# Side-chain swaps in a minibinder against a recombinase catalytic domain

The binder covers a helix, the loop leading into it and neighbouring strands on its target, a resolvase/invertase-type recombinase catalytic domain-containing protein from Actinomycetes. This surface mixes leucines and isoleucines with charged side chains, including several arginines in the loop.

Target sequence: MAVIGYARVSTSDQSLDAQEAQLRAAGCEVLYSDVMTGTKASRPEWDACRKALRTGDTLVITRLDRAGRSLKHLIEISEELTLKGVTLKVL

Starting binder, with 63 residues and three helices: LRRIRRRVTRIAMRLGYSRRRARELAPNTVELMVAEFGGMASVAESYRAMYEFLDEFERELDQ

Folding the sequences together gives this model.
Amino acid sequence: MAVIGYARVSTSDQSLDAQEAQLRAAGCEVLYSDVMTGTKASRPEWDACRKALRTGDTLVITRLDRAGRSLKHLIEISEELTLKGVTLKVL
Amino acid sequence: LRRIRRRVTRIAMRLGYSRRRARELAPNTVELMVAEFGGMASVAESYRAMYEFLDEFERELDQ
Repeated sequence: MAVIGYARVSTSDQSLDAQEAQLRAAGCEVLYSDVMTGTKASRPEWDACRKALRTGDTLVITRLDRAGRSLKHLIEISEELTLKGVTLKVL
Repeated sequence: LRRIRRRVTRIAMRLGYSRRRARELAPNTVELMVAEFGGMASVAESYRAMYEFLDEFERELDQ
């Protein structure tokens, strides 16, 4: 059972190390991170993180960014985590 | 957040989830909303953004 962390930073944010340290301090063993460049909404590390999750894992996130996600999308993510048996923690 | 969670439960039911599943999904959905809207200038602004997010989606459903 793994503790997996996800972090998201903008190009104007030079504290990726701080977010990673926060996730490590929370017990994360594996980290995924996306860096937003310009106005792009691509989240390749988020997609990889979701696919790596297994039953009994804990997902720890700092933020998801306001990238125009609909409430339906958040509900679908919540359903995916529930069906996989993954515990969610937001810092 | 309890009031926001109840709103999310109701919205999930409108999307076709059973009451049981909607109640089960709501806590994590609210946590994801906090991840999306937390960290604004004040707690009051974060709550306002979350309520507006819910209101906007409900208006879309009404159409």

All structures and effects on binding come from computed models of the complex and their ratings, with nothing measured. Each variant is compared with the parent, the best design so far. Residues discussed here belong to the target if numbered 61 or higher, and otherwise to the binder.

1. What happens with L32->V and F53->Q? Binder L32 lies among target L64, L74, I77, S78 and L88, while F53 covers R69, S70, L71 and L74. Predicted affinity decreases sharply. The binder cannot be placed reliably, perhaps because both swaps remove hydrophobic bulk, though their effects cannot be separated.

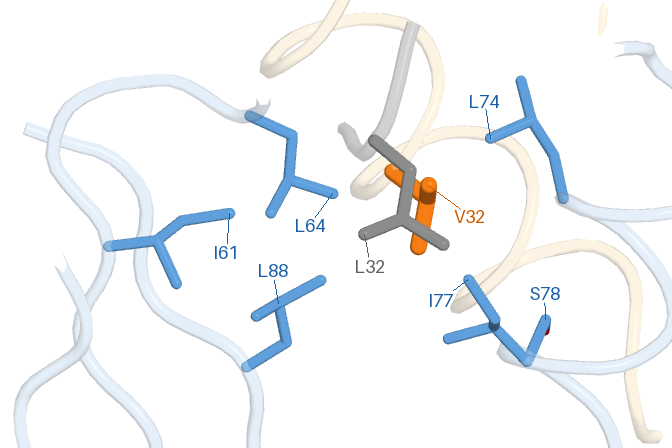
L32->V near target L64, L74 and L88, with the old side chain gray, the new one orange and target residues blue. In every panel, a dashed line is a polar contact in that particular model; the text counts only contacts that most of the models share.

2. How do Y17->S and A35->V fare? Y17 touches target I75 and hydrogen-bonds to E79; A35 sits against I61, R63 and V90 and shares a backbone hydrogen bond with L64. The variant scores far below the parent. No dependable complex emerges, and one possibility is that branched valine crowds the closely paired backbones.

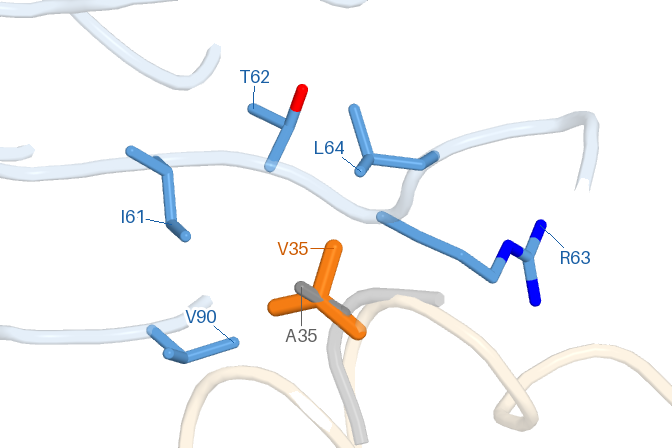
A35->V beside target I61, R63, L64 and V90.

3. What follows from E36->V and F57->E? E36 contacts target L64, R66 and L74 and forms a salt bridge with R69, while F57 rests on L71 and K72. The modelled interface improves greatly, and this variant becomes the parent. V36 keeps L64 and R66, and E57 hydrogen-bonds to the backbone of L71. Valine may suit the leucine beside it, and glutamate the exposed amides at the start of a helix. Either could outweigh the loss of the salt bridge and of binder T29's hydrogen bond to S78.

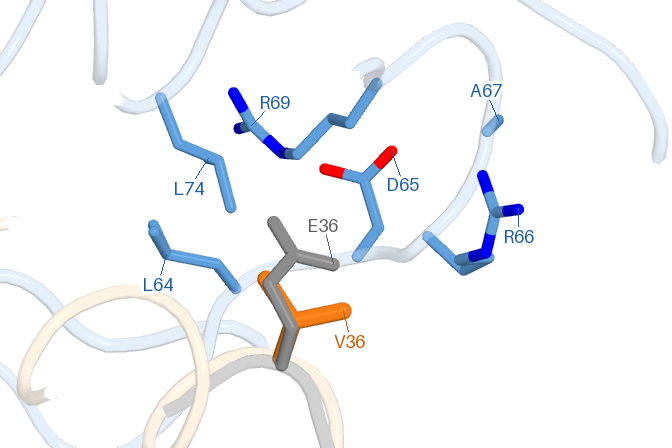
E36->V among target L64, R66, R69 and L74.

4. What do L32->R and V36->I do? In the new parent, L32 meets target L74, I77, S78 and L88, and V36 meets L64 and R66. The pair is predicted to impair binding severely. With no trustworthy placement to inspect, burying arginine's charge in a hydrophobic patch is a plausible but unproven cause.

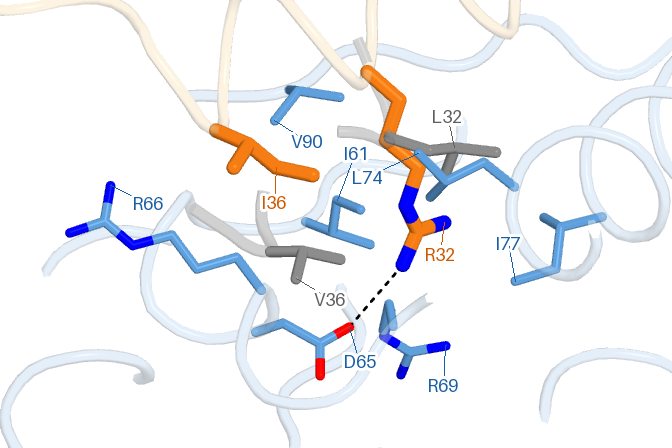
L32->R and V36->I with target R66, L74 and I77.

5. How does a variant with E24->D, G38->L and E57->L compare? E24 and G38 graze target T82 and R63, respectively, and E57 bonds to the L71 backbone. It underperforms in silico. D24 loses contact, L38 leans on R63, and L57 touches L71 and K72 without the hydrogen bond. The added packing may not repay the losses, which include binder L54's contact with L71.

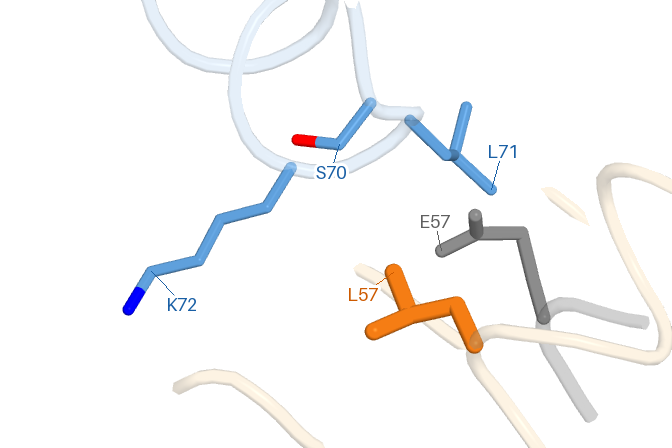
E57->L beside target S70, L71 and K72.

6. What comes of Y17->A with L32->F? Y17 holds target I75 and E79, and L32 occupies the patch around L74 and L88. Predicted affinity decreases. F32 reaches further, adding I61, L64 and L81, but A17 makes no lasting contact. Losing tyrosine's packing and hydrogen bond may cost more than the new ring supplies.

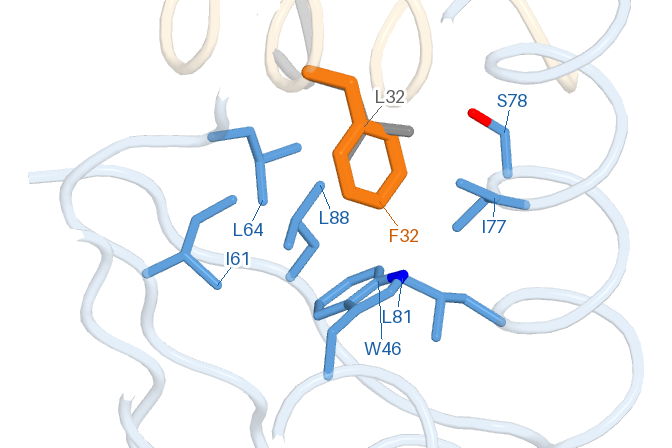
L32->F amid target I61, L64, I77, L81 and L88.

7. Where do L15->I, E31->N and V36->T lead? L15 touches target K72, E31 skims L88 and V90, and V36 contacts L64 and R66. The variant scores about level with the parent, which stays. I15 and N31 keep similar contacts, while T36 retains only R66. Binder L32 picks up L64, possibly compensating.

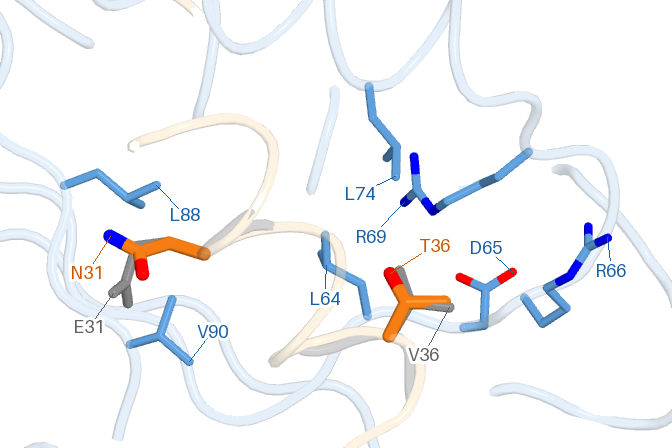
V36->T and E31->N with target L64, R66, L88 and V90.

8. What is the effect of L32->I and E57->L? L32 sits against target L74, I77, S78 and L88, and E57 bonds to the L71 backbone. The modelled interface deteriorates. Both new side chains keep the same neighbours, but leucine cannot make the hydrogen bond. That loss or isoleucine's different branching could be responsible.

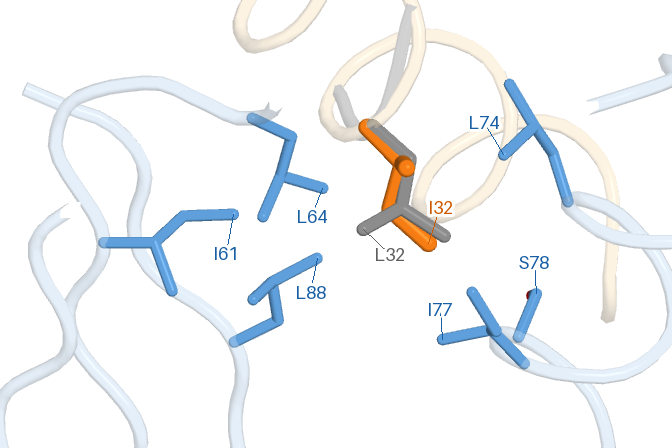
L32->I against target L74, I77, S78 and L88.

9. What if Y17->M, L32->I and A35->E come together? Y17 engages target I75 and E79, L32 the patch around L74, and A35 both L64 and V90. Predicted affinity decreases steeply. The model finds no convincing arrangement. Since I32 allowed one in variant 8, as did the loss of Y17 in variant 6, suspicion falls on glutamate crowding alanine's site.

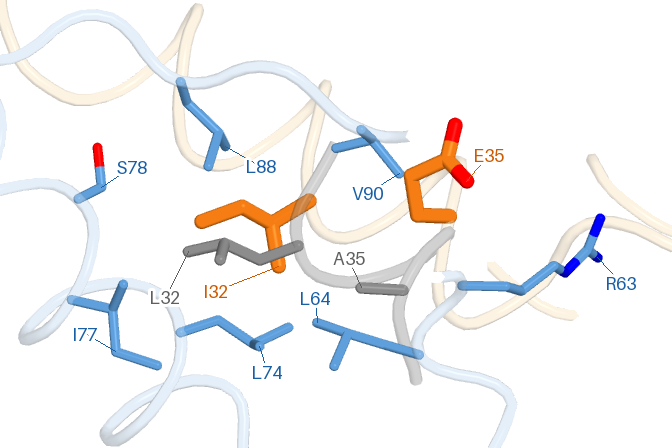
L32->I and A35->E near target R63, L64, L74 and V90.

10. How do A12->K and E57->N perform? A12 brushes target I75, while E57 touches L71 and bonds to its backbone. The variant falls far below the parent in silico. K12 lies against I75 and N57 keeps the hydrogen bond, but binder L15 loses K72 and L25 loses its backbone bond to S78. Lysine may nudge the first helix aside, or the charge at position 57 may matter.

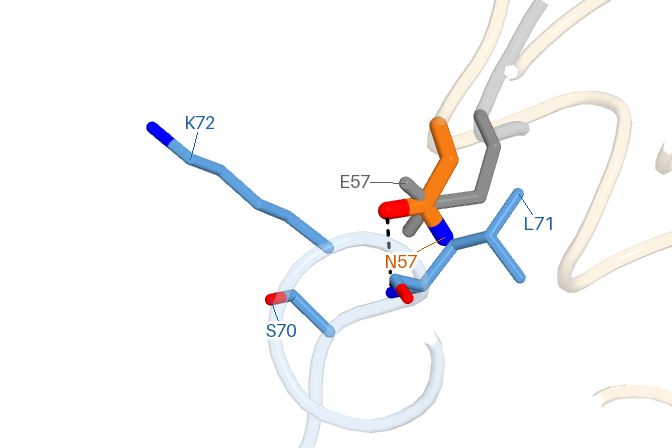
E57->N next to target S70, L71 and K72.

11. What results from E31->R, F37->E and E57->A? E31 lightly contacts target L88 and V90, F37 rests on R66, and E57 bonds to L71. Predicted affinity holds about steady, and the parent is kept. R31 settles on L88, E37 leaves R66, and A57 touches L71 without a hydrogen bond. That bond thus appears dispensable here, perhaps because binder M33 gains packing against L71 and L74.

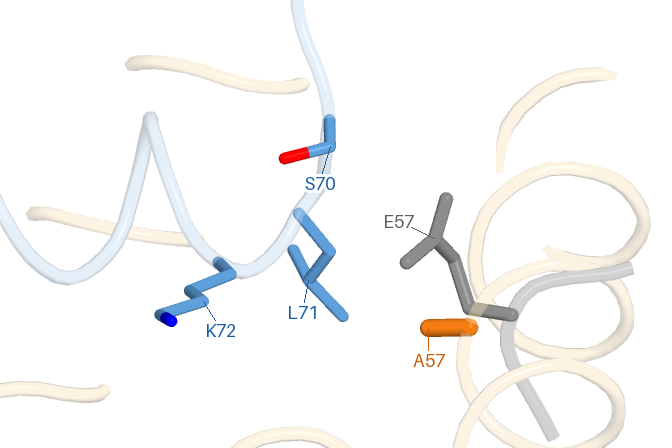
E57->A alongside target S70, L71 and K72.

12. What about E31->R with L32->M? E31 lies at the edge of target L88 and V90, and L32 contacts L74, I77, S78 and L88. The variant roughly ties with the parent and is not adopted. R31 remains marginal, while M32 exchanges L88 for L64, suggesting that a flexible hydrophobic chain can stand in for leucine.

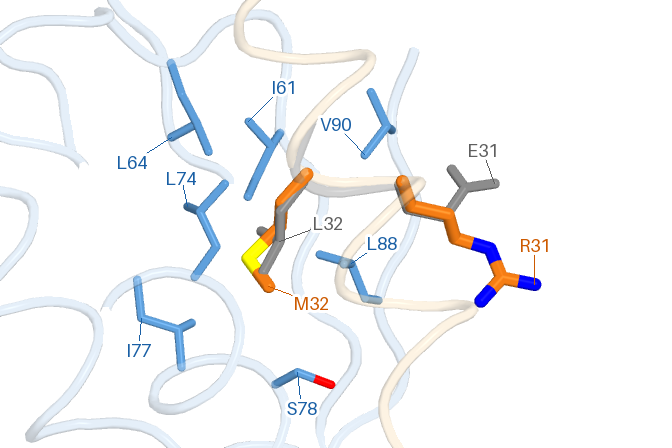
L32->M and E31->R with target L64, L74, L88 and V90.

13. How does the binder respond to A12->V, V36->F and G38->D? A12 and G38 just reach target I75 and R63, respectively, and V36 meets L64 and R66. These swaps are predicted to impair binding. V12 and D38 make firmer contact, and F36 adds D65, R69 and L74. However, binder L15, F53 and L54 lose K72, L74 and L71, respectively, so added bulk may displace existing packing.

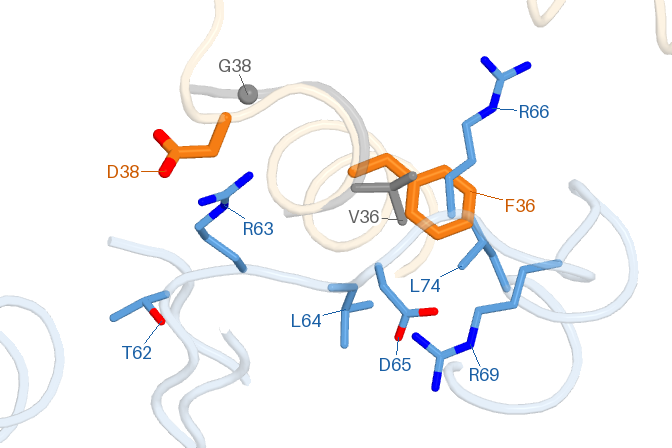
V36->F and G38->D by target R63, L64, R66 and R69.

14. What do N28->A and V36->W bring? N28 lies against target S78 and L88, and V36 against L64 and R66. The modelled interface deteriorates markedly. A28 hardly reaches its neighbours, while W36 spreads to R69, S70 and L74 and bonds to the D65 backbone. Binder F53 and L54 again lose contacts, suggesting that a large ring at 36 competes with the third helix.

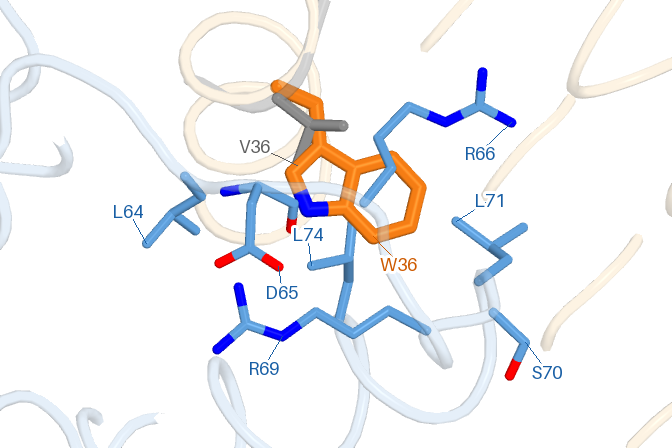
V36->W among target D65, R66, R69, S70 and L74.

15. How do I11->L, M33->Y and E56->D turn out? I11 touches target L71, M33 skims L71 and L74, and E56 grazes R66. The variant scores far below the parent. L11 keeps L71, D56 loses R66, and Y33 presses against L71 and L74. Binder F53 and L54 give up L74 and L71, respectively, so tyrosine may be taking their space.

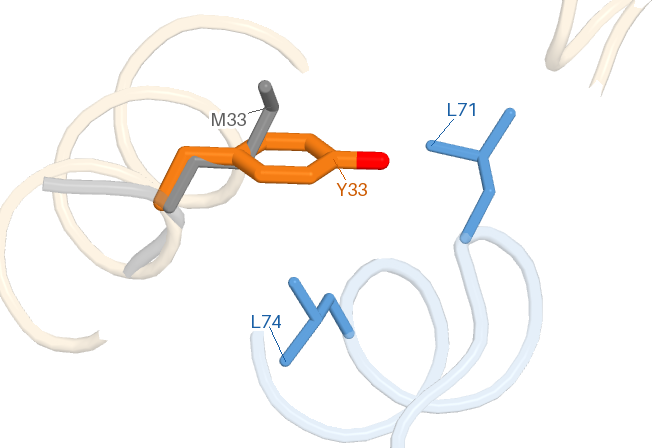
M33->Y beside target L71 and L74.

16. What happens after V34->A and F37->M? V34 brushes target V90, and F37 lies along R66. Predicted binding is essentially unchanged, so the parent remains. A34 loses contact and M37 only skims R66, while binder M33 gains L71 and V36 gains L74. Both swapped positions seem peripheral.

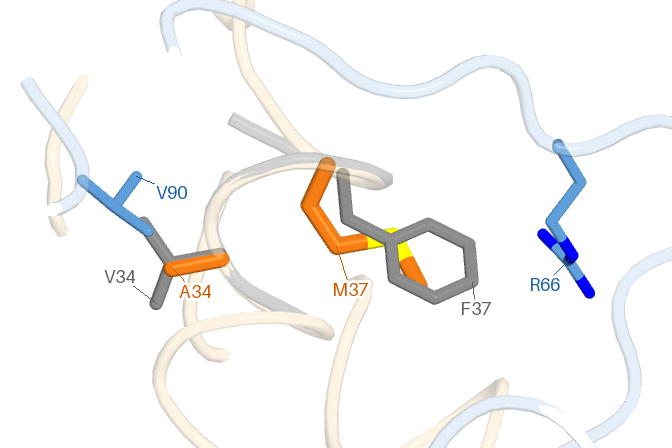
F37->M and V34->A with target R66 and V90.

17. Where do T29->I and A35->F leave the design? T29 contacts target L74 and I75, and A35 nestles by V90 and bonds to the L64 backbone. The variant underperforms heavily in silico. As in the other variants that enlarge position 35, no reliable complex is predicted. This suggests a lack of room, although that position never changes alone.

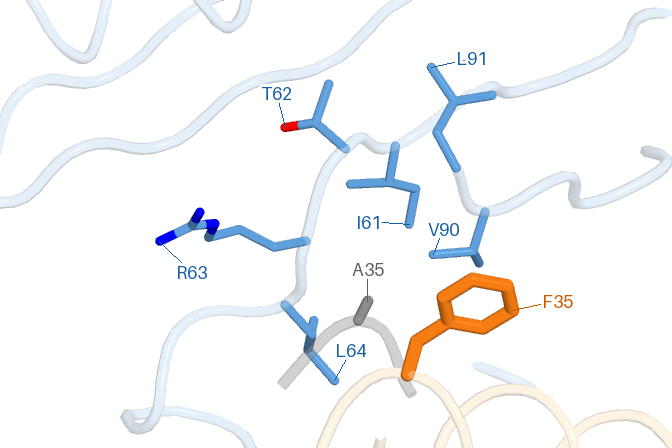
A35->F near target I61, R63, L64 and V90.

18. What follows from E24->R, E31->Q and Y47->R? E24 grazes target T82, E31 skims L88 and V90, and Y47 has no persistent partner on the target. Predicted affinity increases, and this variant becomes the parent. The new side chains stay equally marginal and binder N28 loses S78, so contacts do not explain the gain. The more positive overall charge might contribute.

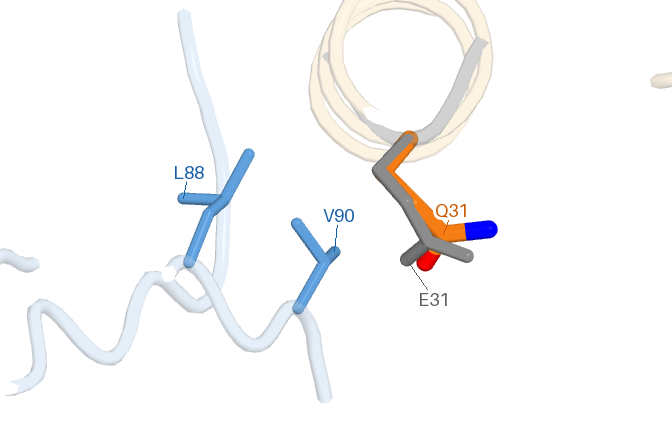
E31->Q beside target L88 and V90.

19. How do V36->A and F53->E compare with this parent? V36 touches target L64 and R66, and F53 spans R66, S70, L71 and L74. The modelled interface deteriorates. A36 scarcely reaches its neighbours. E53 forms a salt bridge with R66 and bonds to the L71 backbone, while binder E57 loses that bond and L54 loses L71. The new polar links probably fail to replace the hydrophobic packing.

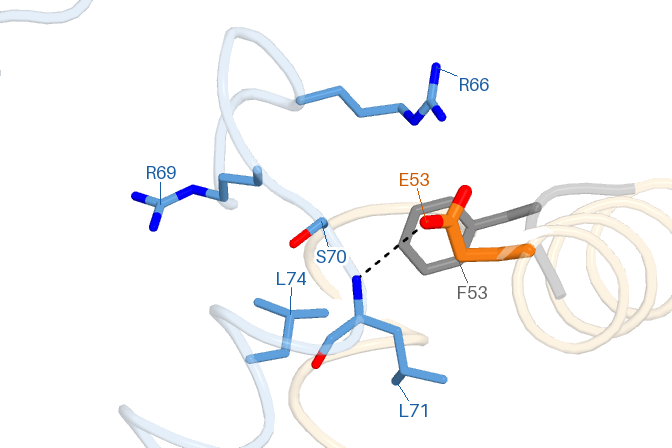
F53->E among target R66, S70, L71 and L74.

The best design overall is variant 18, which carries E36->V and F57->E together with E24->R, E31->Q and Y47->R. It scores far above the starting binder, and its interface is predicted with confidence.

Final sequence: LRRIRRRVTRIAMRLGYSRRRARRLAPNTVQLMVAVFGGMASVAESRRAMYEFLDEEERELDQ

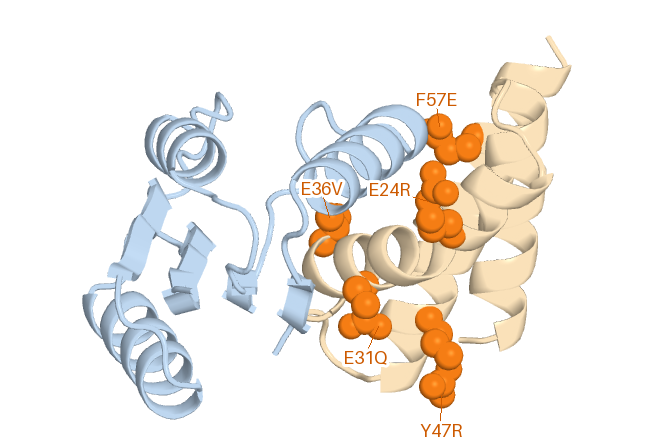
The final complex, with the target pale blue, the binder pale orange and side chains that differ from the start as orange spheres.

For this target, the predictions favor a hydrophobic centre of closely matched size, although every preference is inferred from combined swaps. On the binder's second helix, they favor leucine or methionine at 32 against target L74 and I77, alanine at 35 where the backbones pair at L64, and compact valine or threonine at 36 beside R66. On the third helix, F53 and L54 cover the area around target L71, helped by I11 from the first.

Around that centre, the favored design keeps binder Y17 hydrogen-bonded to target E79, which also forms a salt bridge with binder R21. Glutamate at 57 reaches the L71 backbone, though alanine is tolerated in one combination. Peripheral positions 31, 34 and 37 appear more forgiving.

The predictions disfavor enlarging position 35, placing a charge at 32, making 53 polar, removing the tyrosine at 17, or adding aromatic bulk at 33 or 36. Extra contacts from a large side chain tend to bring no predicted benefit when its neighbours lose theirs.